# Substitutions in a minibinder against a lipocalin-like protein

Target, a lipocalin-like domain-containing protein from Flavobacteriaceae: MKKIKMNYKMLLIIPFLGISCSSDDSNDSNISAEIFGKWKISSSKYGGNIENLDQCELLETFEFFENNKLDIKEYDQIGYNTNCTEVGSNTLLDYSVVNNVLTYTNPTGGYTGGEFTMKFYIRELSNQNLKLELFYEIDGYGQEGNVPASEIWISNWTKVN

Starting binder, 73 residues: MSPLPFRLTKPQKEIKKELRKELLKEADRELEAVAGSEGSEERSEELKRRFDERFERELEEKLEEYRERRRRQ

Structure prediction before any mutation:
Amino acid sequence: MKKIKMNYKMLLIIPFLGISCSSDDSNDSNISAEIFGKWKISSSKYGGNIENLDQCELLETFEFFENNKLDIKEYDQIGYNTNCTEVGSNTLLDYSVVNNVLTYTNPTGGYTGGEFTMKFYIRELSNQNLKLELFYEIDGYGQEGNVPASEIWISNWTKVN
Amino acid sequence: MSPLPFRLTKPQKEIKKELRKELLKEADRELEAVAGSEGSEERSEELKRRFDERFERELEEKLEEYRERRRRQ
């Protein structure tokens, strides 16, 4: 059991401008600091169709930290009860952004306790808007890597302050 | 009271939503049938617990069927 507790919260205030400003010594991070922080889902499409997100799905958030850790909060209706219950243990997951591809992995959080991994193209990113297109996943027990067109999930997120 | 200790992918979530919708139709009818009768609170809680057990079992079956279909592609 990992003790999480990192002191975190320093974010530079400078929007890391653009782009990758070439360097400074950072390594290969070429997404701006705009992704750091907490995001809440606002809308999505699945297989090209607009989704009607239910009350539990609308509670989902990502929180990206500067230390390459990601917290995901996801909620679902479990059983007969209509209340939204947090599912999964998705704290401090490793994430990366390389060439506009966001990748994260939970090595034991997929169905049956196997790995789940998701890769997204970052299609939009600004101070207030993030658009992700899922194109690759590992689902814990044998789903292929690439996502077929009928299962492509495009999601829009807004920054939470 | 079956936790979902893991995330579901988007297709898995869609399967779960459809199954839950189907089973709720049956459960609501059963719960209406016992409403107002003697001991109705205890009977309702038992019916909800049986719903949860059936839902968990059938969800596992449907997710495995989906996995098998994807393996054959």

The target's site was rich in acidic residues, including Glu51, Glu57, Glu74, Asp76, Glu137 and Glu151. It also offered the aromatic rings of Tyr46, Tyr111, Phe116 and Trp153, and a loop carrying Ile78, Gly79 and Tyr80. The binder met it with an N-terminal loop and two helices, and its starting sequence was the first running best. All structures and binding outcomes here were computed, not measured.

## 1. Q12E and F51M

The Q12E, F51M mutant was predicted to bind far more weakly than the running best. In the binder's second helix, Phe51 had rested against target Gly79 and Tyr80, whereas methionine found no lasting partner. In its first helix, Gln12 had grazed target Tyr111 and Asp139, and glutamate only brushed Tyr141. The pose shifted, and neither substitution could be blamed alone.

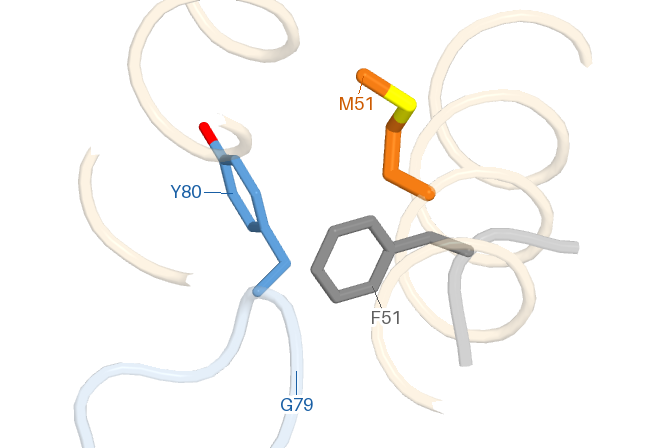
F51M beside target Gly79 and Tyr80, with the old side chain gray, the new one orange and target residues blue. The close-ups each come from a single predicted structure, whose polar contacts are dashed; the text follows the consensus of the predictions, so the two can differ.

## 2. R7M and R67M

With R7M and R67M, predicted binding was about level with the running best. Binder loop residue 7 lost its salt bridges to target Glu60 and Glu74, but still touched Phe116 and now met Asn90 and Asn106. Binder Met67, like the arginine, lay against target Tyr141. Nonpolar contact may have offset the lost charge pairing.

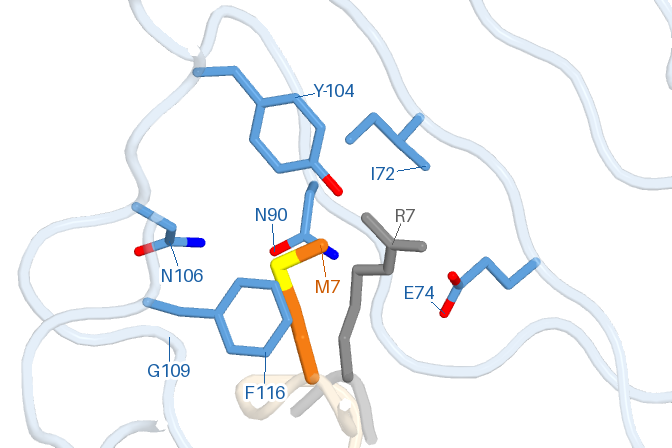
R7M among target Ile72, Glu74, Asn90 and Phe116.

## 3. P3I

P3I brought no predicted change from the running best. Neither proline nor isoleucine at this binder loop position held a lasting target contact, so the added hydrophobic surface apparently went unused.

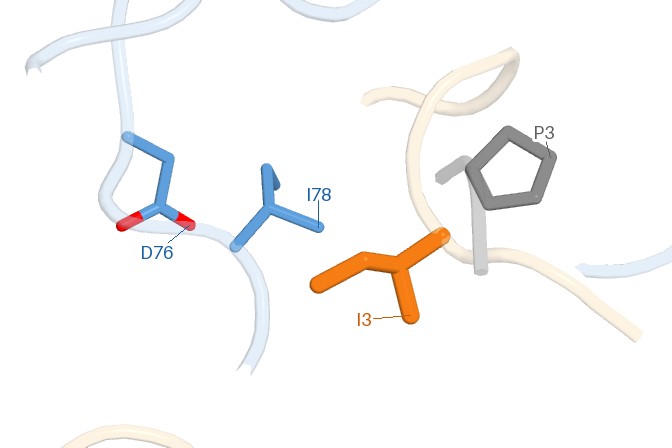
P3I near target Asp76 and Ile78, with the old binder overlaid on the new pose.

## 4. A27L

The binder bearing A27L performed like the running best in the prediction. Both side chains reached target Tyr80 from the first helix. Binder Phe55 gained contact with target Gly79 while binder Asp28 lost its hydrogen bond to Tyr80, possibly an even trade.

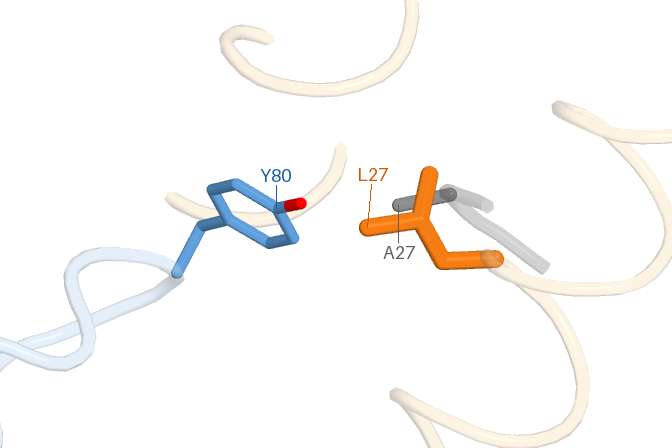
A27L beside target Tyr80.

## 5. K10E and F51M

The K10E, F51M mutant was expected to hold the target far less well than the running best. Binder Lys10, in the first helix, had formed salt bridges with target Glu51 and Glu57. Glutamate still touched target Tyr46 and Trp153 but put like charge near Glu51. Binder Met51 again lacked a partner and the pose moved, so either substitution could have contributed.

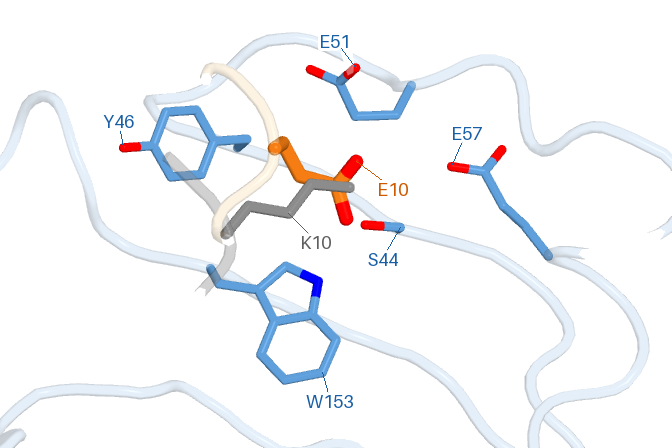
K10E among target Tyr46, Glu51, Glu57 and Trp153.

## 6. K16R

K16R probably left binding as tight as in the running best, according to the model. Arginine kept this first-helix position's salt bridge to target Asp76 and also touched Ile78. Either cation seemed to serve here.

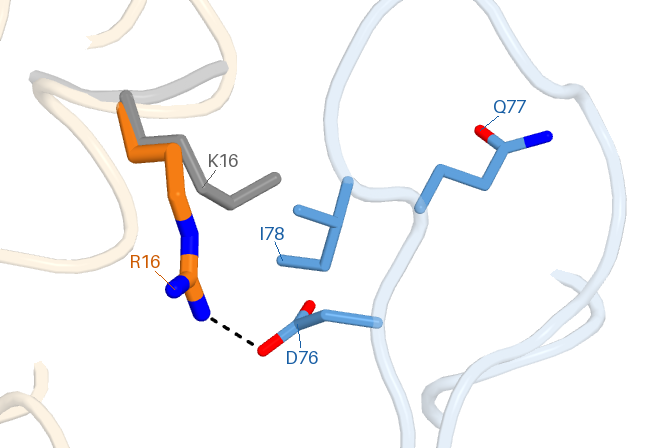
K16R beside target Asp76, Gln77 and Ile78.

## 7. E14V

Predicted binding improved with E14V, and this mutant became the running best. Binder Glu14, in the first helix, had touched target Tyr46 while sitting near the like charges of Glu51 and Glu57. Valine kept the ring contact and presumably relieved the repulsion. Binder Gln12 also gained a hydrogen bond to target Asp139, although binder Lys10 lost its bridge to Glu57.

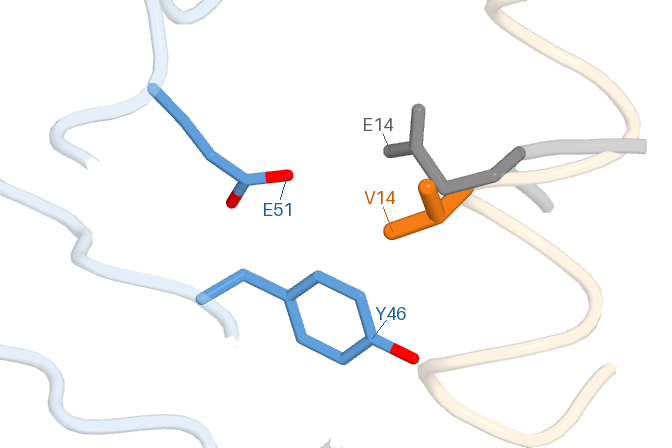
E14V beside target Tyr46 and Glu51.

## 8. Y66R

Y66R was predicted to bind more tightly than the running best and was carried forward alongside E14V. Binder Tyr66, in the second helix, had hydrogen-bonded to target Glu151. Arginine formed salt bridges with target Glu137, Asp139 and Glu151, so its long, positively charged side chain likely suited this acidic cluster better.

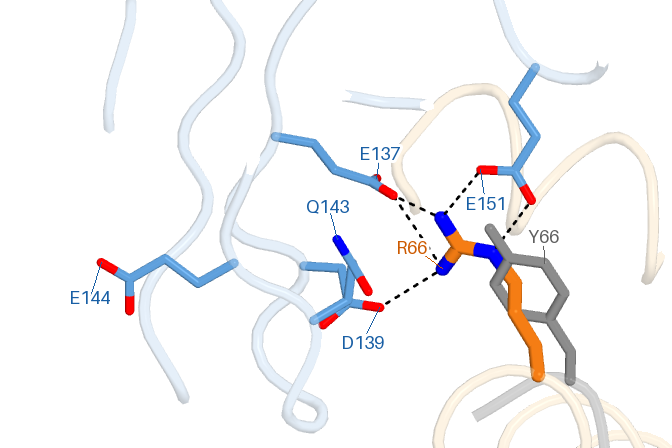
Y66R facing target Glu137, Asp139 and Glu151.

## 9. K10M and R67Y

K10M with R67Y was a predicted regression from the running best. Binder Met10 preserved the contacts with target Tyr46 and Trp153 but could not bridge to Glu51. Binder Tyr67 touched target Tyr141 and Gly142, as arginine had. The lost salt bridge was the likelier cause, though it was not isolated.

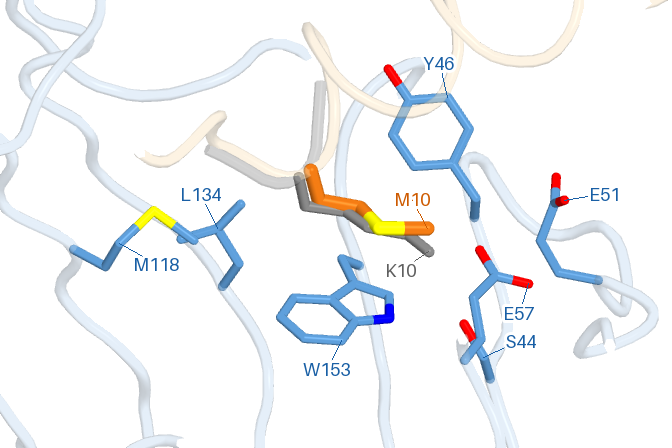
K10M among target Tyr46, Glu51 and Trp153.

## 10. R67T

The binder bearing R67T matched the running best in computed binding. Threonine stayed against target Gly142 and hydrogen-bonded to the backbone of Tyr141. This second-helix position seemed to need neither length nor charge.

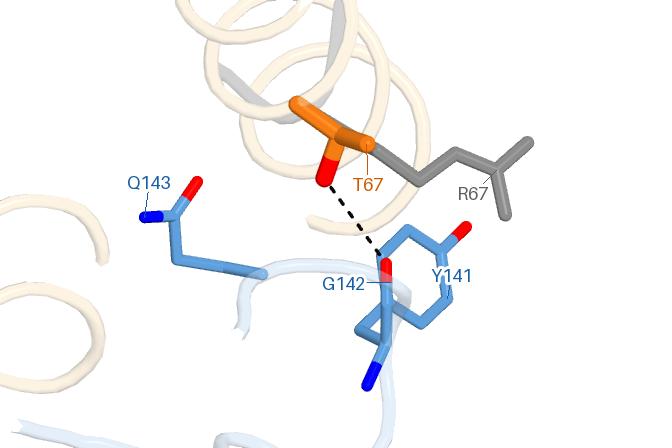
R67T beside target Tyr141, Gly142 and Gln143.

## 11. P5L and E68R

The P5L, E68R mutant was expected to hold the target better than the running best, and it took that place. Binder Pro5 had only skimmed target Gly88 and Ser89. Leucine nestled against Ile78 and made a backbone hydrogen bond with Gly88, plausibly because it has the amide hydrogen that proline lacks. Binder residue 68, in the second helix, had no lasting contact either way, but its new charge may have complemented the acidic target from a distance. The credit belonged to the pair.

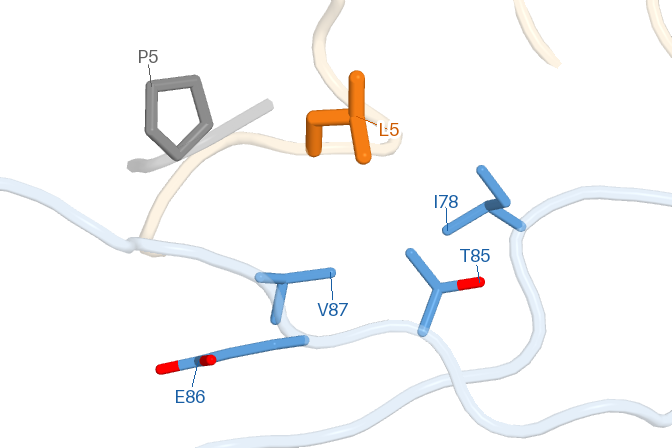
P5L near target Ile78 and Val87, with the old binder overlaid on the new pose.

## 12. L5F

In the model, L5F left the binder about as tight as the running best. Phenylalanine retained the contact with target Ile78 and the backbone bond to Gly88. It also reached Thr85, without evident benefit.

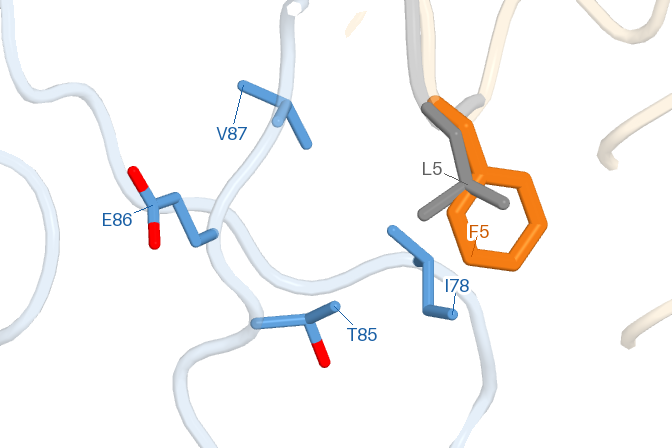
L5F beside target Ile78 and Thr85.

## 13. K16R and R68E

Predicted binding was impaired by K16R with R68E, relative to the running best. Binder Arg16 kept the bridge to target Asp76, and residue 68 remained without a partner, so the substituted residues' contacts did not explain the decline. K16R had been neutral in an earlier background, which cast suspicion on the restored negative charge at 68.

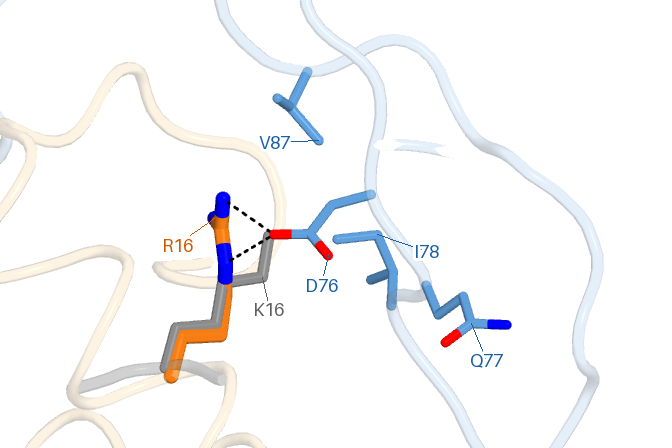
K16R beside target Asp76, Ile78 and Val87.

## 14. F51L

F51L was predicted to be far looser than the running best. Leucine still touched target Tyr80 but lost Gly79, and binder Arg20 lost its hydrogen bond to the Tyr80 backbone. A flat ring probably fits against the glycine's exposed backbone better than an aliphatic chain does, consistent with the large losses in both F51M mutants.

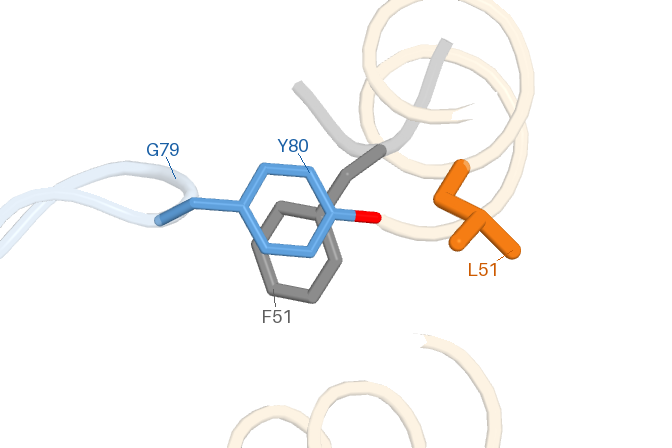
F51L beside target Gly79 and Tyr80.

## 15. R7F and F55W

The binder bearing R7F and F55W underperformed the running best in the prediction. Binder Phe7 touched target Ile72, Glu74, Asn90 and Phe116, but lacked arginine's bridge to Glu74 and its hydrogen bonds to the target backbone. In the second helix, Trp55 added target Gln77 to its contacts with Ile78 and Gly79. Since Met7 had been tolerated in an earlier pair, ring bulk at either position may have mattered as well as charge.

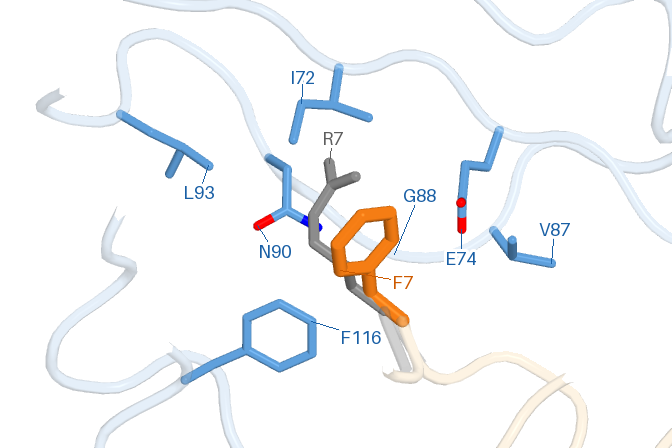
R7F among target Ile72, Glu74, Asn90 and Phe116.

## 16. K16E and L63E

The K16E, L63E mutant was expected to bind far worse than the running best. Binder Glu16 replaced the salt bridge to target Asp76 with a like-charge approach. In the second helix, Glu63 touched target Tyr111, where leucine had held no lasting contact. Repulsion was a plausible cause, but the shares of the two substitutions were unresolved.

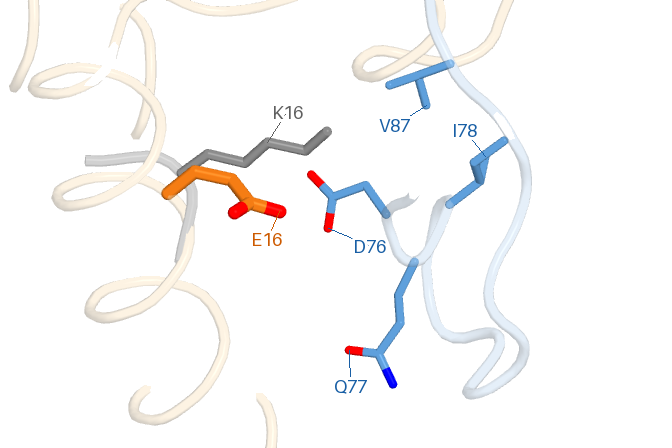
K16E beside target Asp76, Gln77 and Ile78.

## The final design

The best design overall carried P5L, E14V, Y66R and E68R. It was predicted to bind far better than the start, with a confidently modelled interface.

Final binder: MSPLLFRLTKPQKVIKKELRKELLKEADRELEAVAGSEGSEERSEELKRRFDERFERELEEKLEERRRRRRRQ

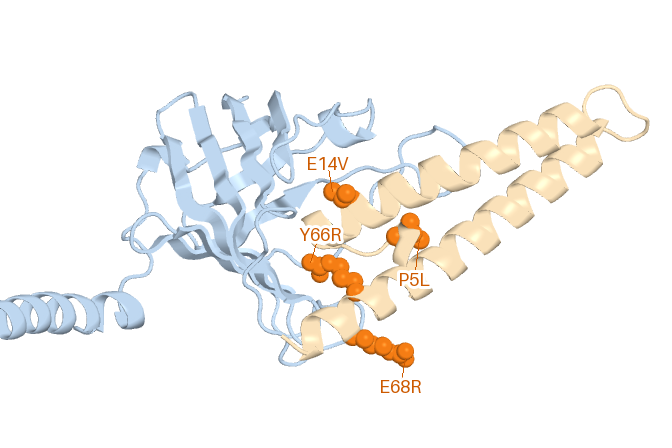
The whole final complex, with the target pale blue, the binder pale orange and side chains that differ from the start as orange spheres.

## What this target wants

The predictions favored a binder that met the target's acidic residues with positive charge. Binder Arg66, facing target Glu137 and Glu151, was the clearest case. Paired substitutions also supported keeping binder Lys10 near target Glu51 and a cation at 16 near Asp76. Binder Lys13, Lys17 and Arg70 formed further salt bridges but were never varied.

The predictions also favored well-fitted nonpolar contacts: binder Phe51 against target Gly79 and Tyr80, and the uncharged Val14 against Tyr46. Leucine or phenylalanine at binder position 5 served beside target Ile78, in designs that also carried Arg68.

They disfavored aliphatic replacements for binder Phe51 and glutamate at 14. With less certainty, they also disfavored glutamate at 10, 16 or 68, and the combination of Phe7 and Trp55. Binder positions 3, 27 and 67 tolerated single substitutions but gained nothing from them.